# Mutations in a minibinder against a NUDIX hydrolase

The target was a NUDIX hydrolase from the Terrabacteria group.

Target sequence: MDKHNALEAYNMILLCHAGRYLLLRRAGTKRFAPGRWTGLGGRVEEGEFADLHAAAFREVREETGIPAAEIADFTLRRALLQARPGESLTVLLYFTGTLGEPVQPLSSEGTLEWVTEGDLERLDIIENTRLVIPLLIEDVRRDPAGNEPVRVGAAHFRRDGELARIAWT

Starting minibinder: MTEEELNAALNEDDEMLKKAGFSEFHRERIIKEARKKVKNTDFKDDEEQKKFVAELKEKVKEIIKEVEEMRAQ

Backbone model:
């Protein structure tokens, strides 16, 4: 039985400033994860697979207005492969970047908020992002310039579709 | 509101941001976003528009407080 799985790729960007991290609260009217927190990002669009950094900069620009020139050490840190039972394969691409000041937009969609690492425990963060953000924070601490190779992860789901764990290389 | 009145109100917001030490890039994006929000809204009358612009000024003040708090850390 030959069957092509549709592959969809999404990115998530964690912008950092002096021990604070920029998160987005999804509006209560969103179909997926309403009212929950995540990083910046979106779908990698057709034609963007040739330059994954440019796709991530585009999402940052669209959601915050911050141009690439304001972001230092913009680094692809991790790629997560996931397929919930009965669903297509999804690749999640996790980036970090550093800002010189805590840029605050007036955005009317979700709420953009600079949070500390300690705040993460209190926020309702979507499940894959909740597990990966602490790892990204450690990646930045360990390797601020982005010299280490990208880590690849595989998400393991329970039968009920809940995320059980992630196995990293 | 006239275009001149809107510009004057947004210039006041920009001056608040400048006095609070925001970079030119940061100020420019806040003011551009504020102007876009006003331009993308259909107001019933001048009073509704003035209230909206005043609400944006209050959001700018909140942003200033948040950034100042982060700087003090």
């Amino acid at each position: 039985m030959d069957k092509h799985n549709a592959l969809e790729a999404y990115n998530m960007i964690l912008l950092c400033h002096a021990g604070r991290y920029l998160l987005l609260r999804r509006a209560g009217t969103k179909r997926f994860a309403p009212g929950r927190w995540t990083g910046l990002g979106g779908r990698v669009e057709e034609g963007e697979f040739a330059d994954l950094h440019a796709a991530a900069f585009r999402e940052v620009r669209e959601e915050t207005g911050i141009p690439a020139a304001e972001i230092a050490d913009f680094t692809l840190r991790r790629a997560l492969l996931q397929a919930r039972p009965g669903e297509s394969l999804t690749v999640l691409l996790y980036f970090t970047g550093t800002l010189g000041e805590p840029v605050q937009p007036l955005s009317s969609e979700g709420t953009l908020e600079w949070v500390t690492e300690g705040d993460l425990e209190r926020l309702d963060i979507i499940e894959n992002t909740r597990l990966v953000i602490p790892l990204l924070i450690e990646d930045v601490r360990r390797d601020p310039a982005g010299n280490e190779p990208v880590r690849v992860g595989a998400a393991h789901f329970r039968r009920d579709g809940e995320l059980a764990r992630i196995a990293w290389t | 509101m006239t275009e001149e009145e809107l510009n004057a109100a947004l210039n006041e917001d920009d001056e608040m941001l400048k006095k609070a030490g925001f970079s030119e890039f940061h100020r420019e994006r806040i003011i551009k976003e504020a102007r876009k929000k006003v331009k993308n809204t259909d107001f019933k009358d001048d009073e509704e528009q003035k209230k909206f612009v005043a609400e944006l000024k209050e959001k700018v003040k909140e942003i200033i407080k948040e950034v100042e708090e982060m700087r003090a850390q």

Every structure here, and every verdict on whether a mutation strengthened, weakened or preserved binding, was computed rather than measured.

## M70Q

Let's begin on the binder's third helix, where Met70 lay against the target's Arg20, Pro102, Gln104 and Trp114. Introduce M70Q, and what you got was no real shift in predicted binding, so the starting design remained our reference, the best so far. Yet the glutamine made no lasting contact, and the binder docked differently. That makes the tie hard to interpret.

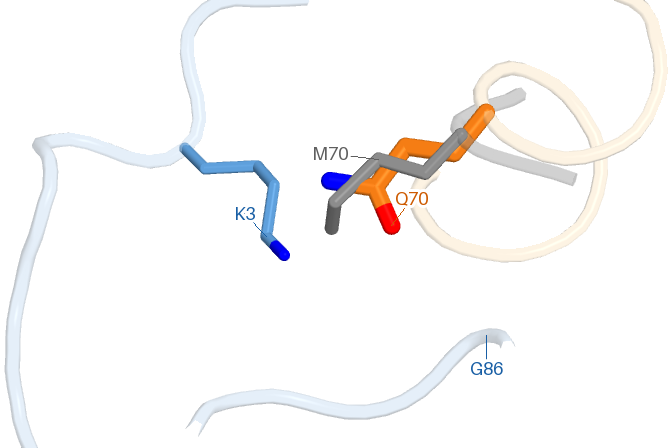
M70Q near target Lys3 and Gly86, with the old binder laid onto the new pose; the old side chain is gray, the new one orange and target residues blue. Dashes in these pictures mark polar contacts in a single prediction; the text goes by what most predictions agree on, which may be fewer bonds.

## I30Q/E33K

On the binder's second helix, Ile30 and Glu33 both touched target Leu106, and Glu33 hydrogen-bonded to the backbone of Leu106 and Ser107. The I30Q/E33K mutant looked, in prediction, like a worse binder than the reference. It could not be placed reliably on the target. Poorer cover for the leucine or lost hydrogen bonds could have been responsible.

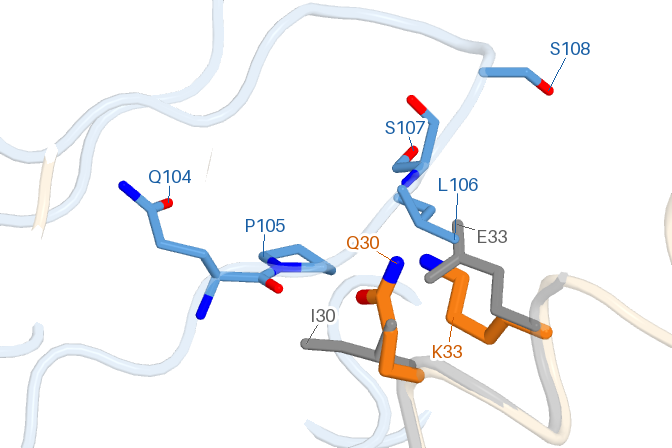
I30Q/E33K laid onto the earlier pose, beside target Gln104 through Ser108.

## R29H

Arg29, also on the binder's second helix, hydrogen-bonded to the backbone of target Thr64 and rested on Gly65 and Pro105. What happened to predicted binding with R29H was that it went up sharply, and this mutant became the reference.

The histidine nestled against target Thr64, Gly65 and Pro105 and hydrogen-bonded to the backbone of Gly65 and Leu106. A compact ring probably fitted between these two loops better than a long, flexible arginine. Notice that the gain came even though binder Ser23 and His26 lost their hydrogen bonds to target Glu101.

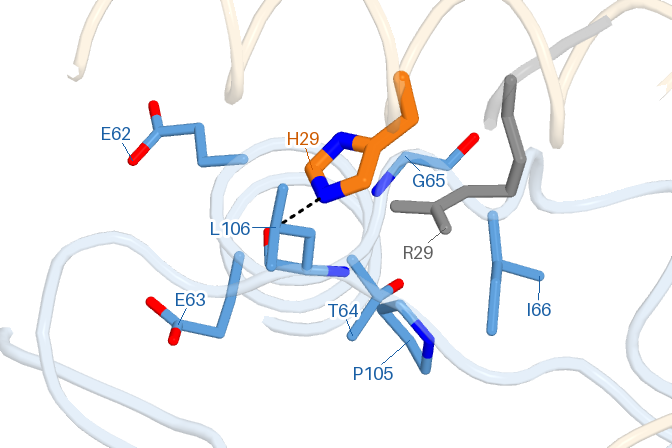
R29H among target Thr64, Gly65, Pro105 and Leu106.

## K36I

Farther along that helix, binder Lys36 only grazed target Ser108. Introducing K36I gave a decline in predicted binding. The isoleucine found no regular partner, and so small a change in contacts doesn't explain the result. Perhaps a greasy, branched side chain suited this edge of the interface less well than a charged one.

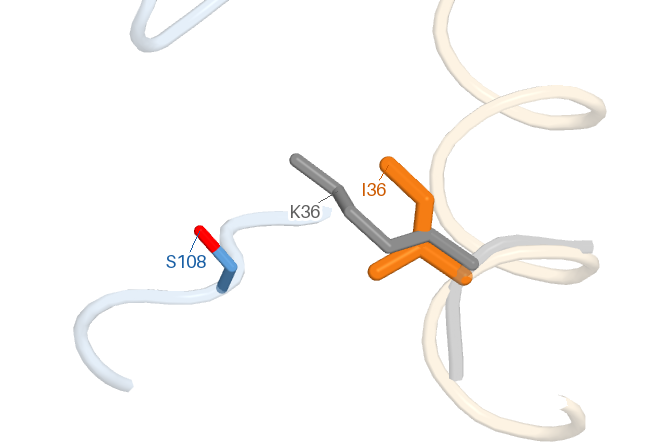
K36I beside target Ser108.

## I63Q

Ile63, on the binder's third helix, sat against target Gln104 and Leu106. The I63Q mutant looked like a far worse binder than the reference in the modelling, which yielded no trustworthy bound arrangement. The likely lesson is that Leu106 needed a nonpolar neighbor here, though the isoleucine may also have helped hold the binder's helices together.

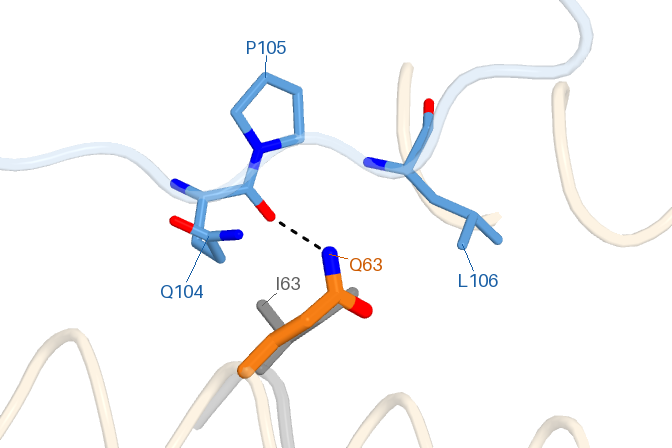
I63Q with target Gln104, Pro105 and Leu106.

## V67K

One turn on, binder Val67 leaned on target Gln104. What happened with V67K was that predicted binding fell steeply. Again the docking was uncertain, so there were no new contacts to read. Presumably a long, charged lysine was hard to accommodate where a small hydrophobic side chain had been.

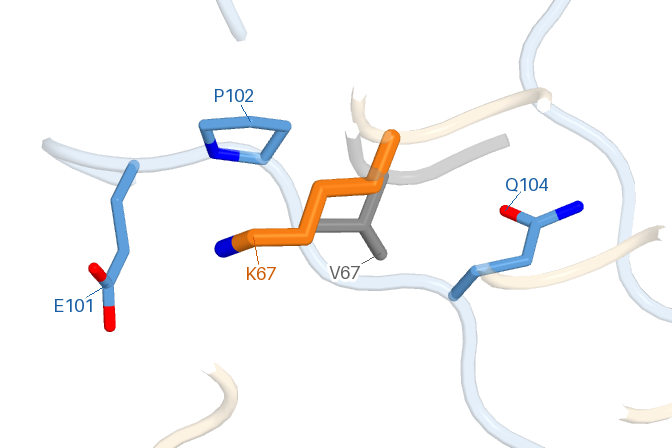
V67K with target Glu101, Pro102 and Gln104.

## E66K

Next door, binder Glu66 also lay against target Gln104. Put in E66K, and you got an improvement in predicted binding, so it joined R29H in the reference.

The lysine kept the contact with Gln104, while binder Lys59 came away from target Leu106. Nothing there accounts for a gain. Charge might: this face of the target carried several glutamates, which would favor a positive neighbor over a negative one.

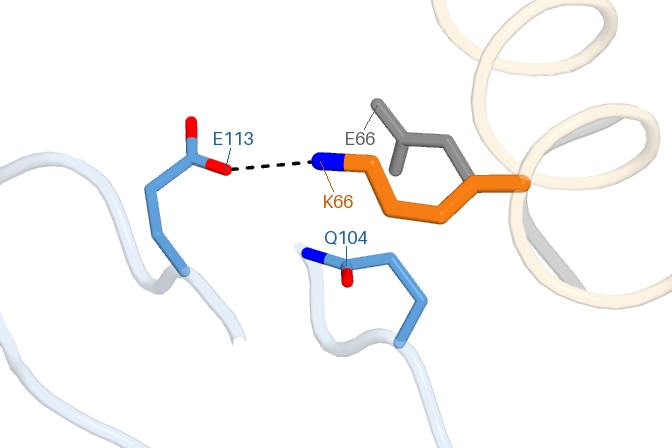
E66K with target Gln104 and Glu113.

## S23K/K37M

Now consider two separate spots on the binder. Ser23, in the loop before the second helix, had no stable target contact, while Lys37, on that helix, touched target Leu106 and hydrogen-bonded to the Ser107 backbone. The S23K/K37M mutant was predicted to be a far better binder than the reference, and both mutations were carried forward.

Lys23 formed salt bridges with target Glu70 and Glu101, and Met37 lay along target Leu106, Ser107 and Ser108. Binder Glu33 also gained a hydrogen bond to the target's Ser108 backbone, and binder His29 traded its backbone partner Leu106 for Glu63. Charge pairing and nonpolar packing plausibly both helped, but this mutant couldn't divide the credit.

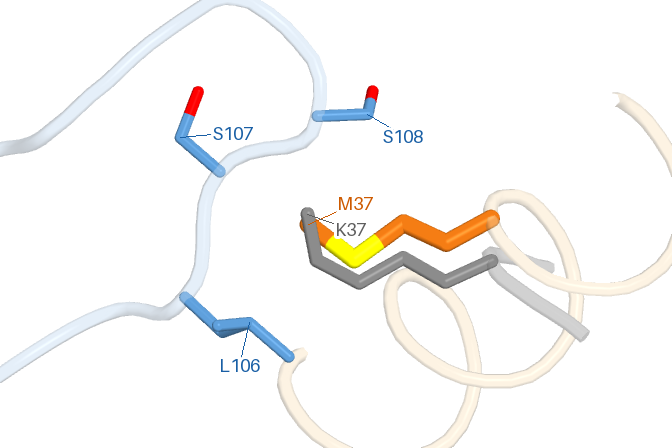
K37M with target Leu106, Ser107 and Ser108.

## K23V/K36Y

Binder Lys23 now paired with target Glu70 and Glu101, and binder Lys36 brushed target Ser108 and Glu109. With K23V/K36Y, what happened to predicted binding was that it dropped a long way. No dependable pose emerged. Valine cannot form salt bridges, and both mutations removed positive charge near target glutamates, so either could have contributed.

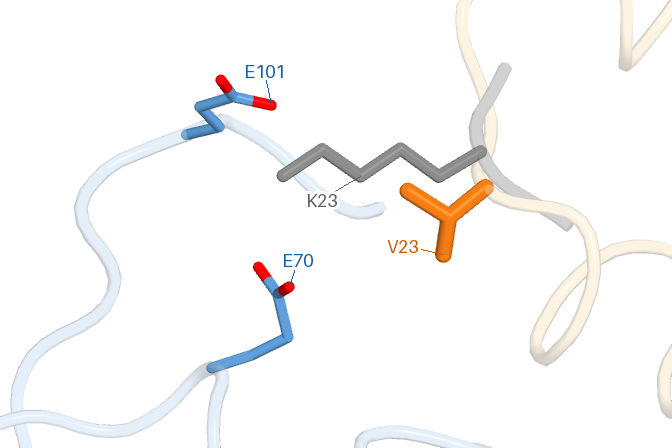
K23V laid onto the earlier pose, beside target Glu70 and Glu101.

## Q73A

At the binder's C-terminus, Gln73 made only glancing contact with target Arg20. Introduce Q73A, and what you got was essentially unchanged predicted binding, so the reference kept its glutamine. The alanine had no persistent contact, and there had probably been little to lose.

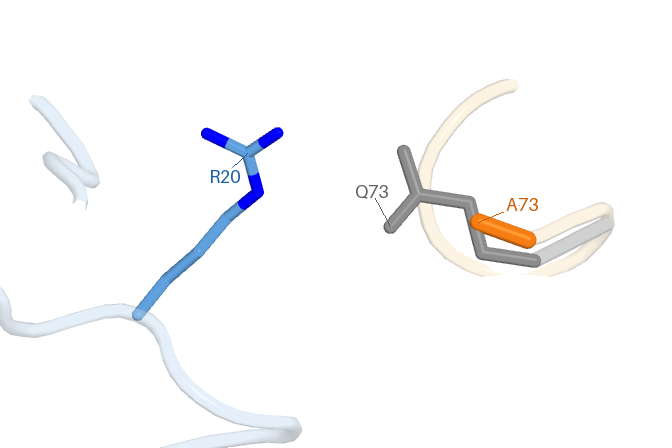
Q73A beside target Arg20.

## K23P/M37K

Recall that binder Lys23 bridged target Glu70 and Glu101, and binder Met37 covered target Leu106 through Ser108. The K23P/M37K mutant looked, by computation, like a much worse binder than the reference.

The proline had no hold on the target, and Lys37 offered just a hydrogen bond to the target's Ser107 backbone. Losing the salt bridges and the packing together was the likely cost, and proline may also have distorted the binder's loop.

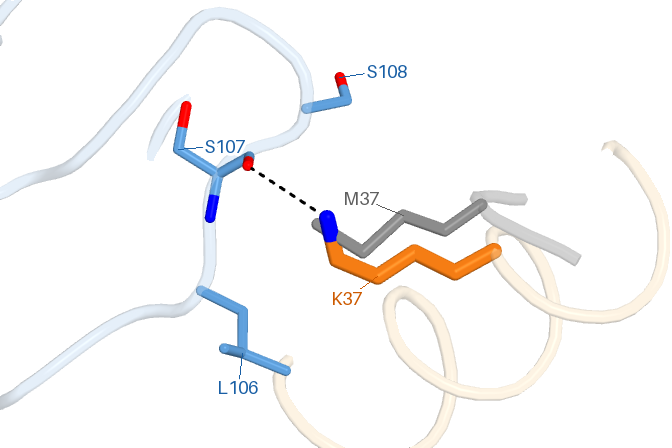
M37K with target Leu106, Ser107 and Ser108.

## F25Y

Early in the binder's second helix, Phe25 sat on a patch formed by target Ile66, Pro67, Glu70 and Val103. What happened to predicted binding with F25Y was that it stayed put, and so did the reference. Tyrosine touched the same residues, which suggests that the ring did the work and the hydroxyl was simply tolerated.

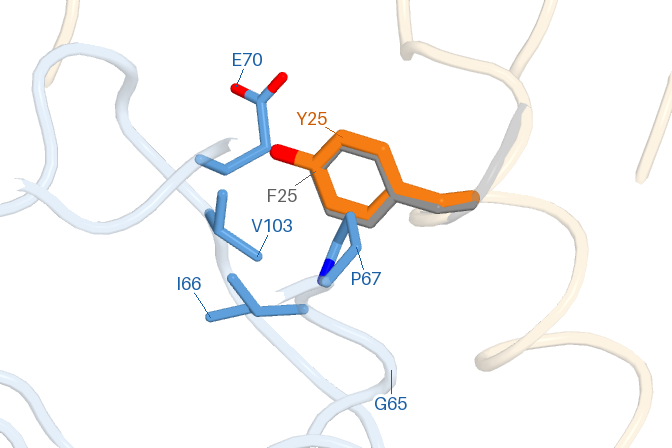
F25Y against target Ile66, Pro67, Glu70 and Val103.

## E15Q/H29R

Glu15, on the binder's first helix, had no regular target partner. Binder His29 touched target Thr64 and Gly65 and hydrogen-bonded to the backbone of Glu63 and Gly65. Introducing E15Q/H29R brought a decline in predicted binding.

Gln15 stayed unengaged. Arg29 bonded to the backbone of target Glu62 and Glu63 and still touched Thr64, but let go of Gly65. Binder Lys23 also lost its salt bridge to target Glu101, and binder Glu33 its hydrogen bonds to target Ser108. Given what R29H had done alone, arginine was the likelier cause.

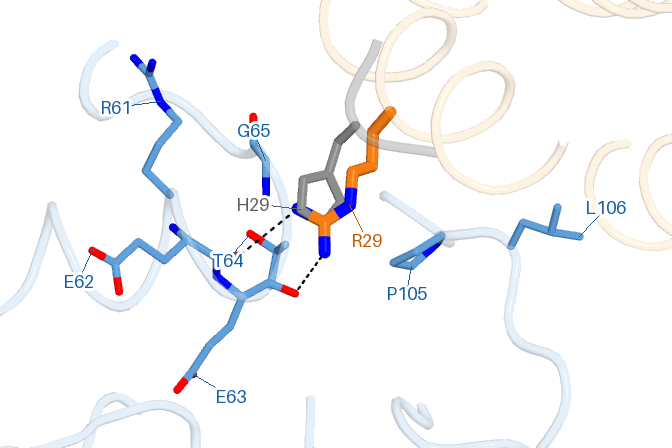
H29R among target Glu62, Glu63, Thr64 and Gly65.

## A34F/K66L

Ala34, on the binder's second helix, scarcely reached target Leu106, and Lys66, on its third, rested on target Gln104. The A34F/K66L mutant looked like a far worse binder than the reference in the predictions.

Phe34 did reach Leu106, and Leu66 still met Gln104, but binder Ile30 and Met37 both lost their contact with Leu106. The big ring may have crowded them out. A positive charge disappeared at the same time, so we can't blame the ring alone.

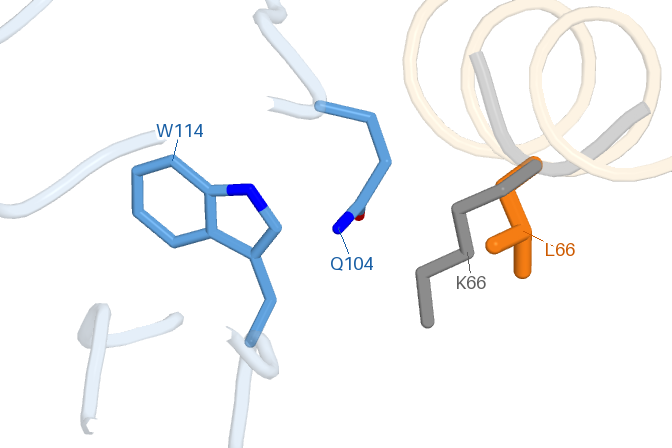
K66L with target Gln104 and Trp114.

## H26D

His26, on the binder's second helix, lay against target Val103 and Gln104 and hydrogen-bonded to the Gln104 backbone. What happened with H26D was that predicted binding went down heavily. The aspartate kept no consistent contact, and the binder shifted on the target. It was probably too short to replace the ring, and its charge may have been unwelcome near target Glu101.

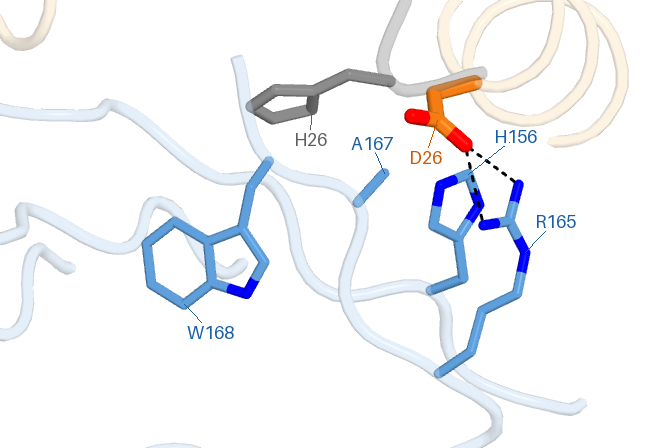
H26D near target His156, Arg165, Ala167 and Trp168, with the old binder laid onto the new pose.

## M37N

Back to binder Met37, stretched along target Leu106, Ser107 and Ser108. Introduce M37N, and you got a large decline in predicted binding. The asparagine merely skimmed Leu106 and Ser108, and binder Glu33 lost its hydrogen bond to the target's Ser108 backbone. Here position 37 changed alone, so we have direct reason to think that a short polar side chain couldn't supply methionine's reach and nonpolar surface.

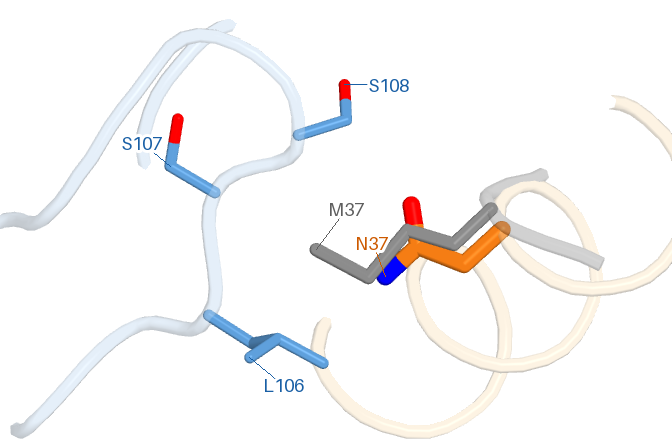
M37N with target Leu106, Ser107 and Ser108.

## H26N/M37K

Binder His26 held target Val103 and Gln104, while binder Met37 held Leu106 through Ser108 on the same target loop. The H26N/M37K mutant was modelled as a worse binder than the reference.

Asn26 only brushed target Val103, Gln104 and Pro105. Lys37 touched target Leu106 and hydrogen-bonded to the Ser107 backbone, its long stem perhaps standing in partly for methionine. Looser packing at either position could have caused the decline.

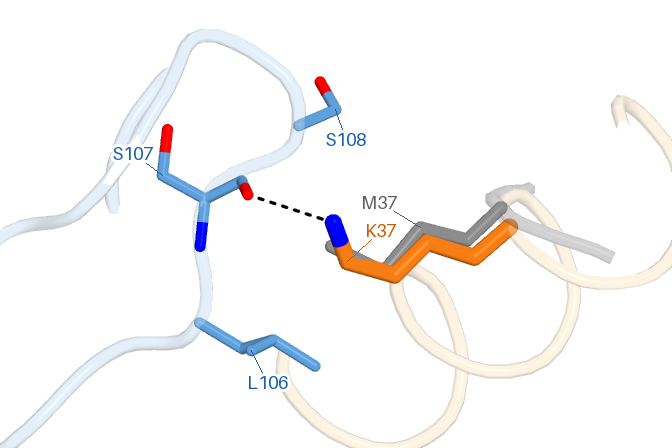
M37K beside target Leu106, Ser107 and Ser108.

## E33Y

Binder Glu33 leaned on target Leu106 and hydrogen-bonded to both the backbone and the side chain of Ser108. What happened to predicted binding with E33Y was that it went down. The tyrosine lay against target Leu106 and Ser107 without those hydrogen bonds, and binder Ile30 lost touch with Leu106. Extra bulk apparently couldn't make up for a well-placed carboxylate.

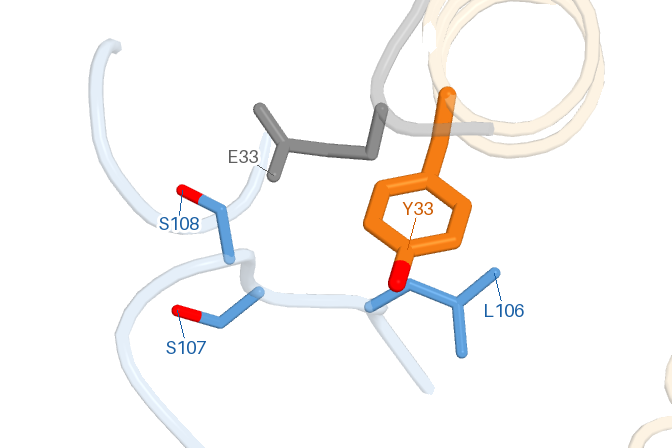
E33Y with target Leu106, Ser107 and Ser108.

## S23K/R29H/K37M/E66K

The best design of the series carried S23K/R29H/K37M/E66K. It was predicted to bind far better than the start, and its interface was modelled with confidence.

Its sequence: MTEEELNAALNEDDEMLKKAGFKEFHREHIIKEARKMVKNTDFKDDEEQKKFVAELKEKVKEIIKKVEEMRAQ

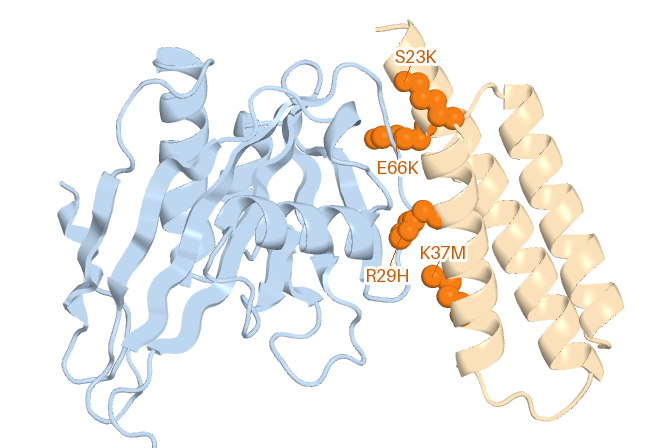
The whole complex, with the target pale blue, the binder pale orange and the S23K/R29H/K37M/E66K side chains as orange spheres.

So what did this target want? Above all, the predictions favored a close grip on its loop from Glu101 to Ser108. On the binder, that meant nonpolar Met37, Ile63 and probably Ile30 around target Leu106, a small hydrophobic Val67 against target Gln104, and a carboxylate at position 33 to hydrogen-bond with target Ser108.

They also favored histidines at binder positions 26 and 29, each combining packing with hydrogen bonding to the target's backbone, while either phenylalanine or tyrosine served at 25. Lysine was favored at binder position 66 and probably at 23, opposite target Glu70 and Glu101, although 23 never changed alone. Binder Gln73 seemed to matter little, and the role of Met70 remained unclear.

The things to avoid, by these predictions, were short polar side chains at binder positions 26 and 37, arginine at 29, and polar or charged replacements at 63 and 67. Trading Lys36 for a hydrophobic residue was also disfavored, as was a bulky aromatic ring at 33 and possibly at 34, where it could crowd the side chains already gathered around target Leu106.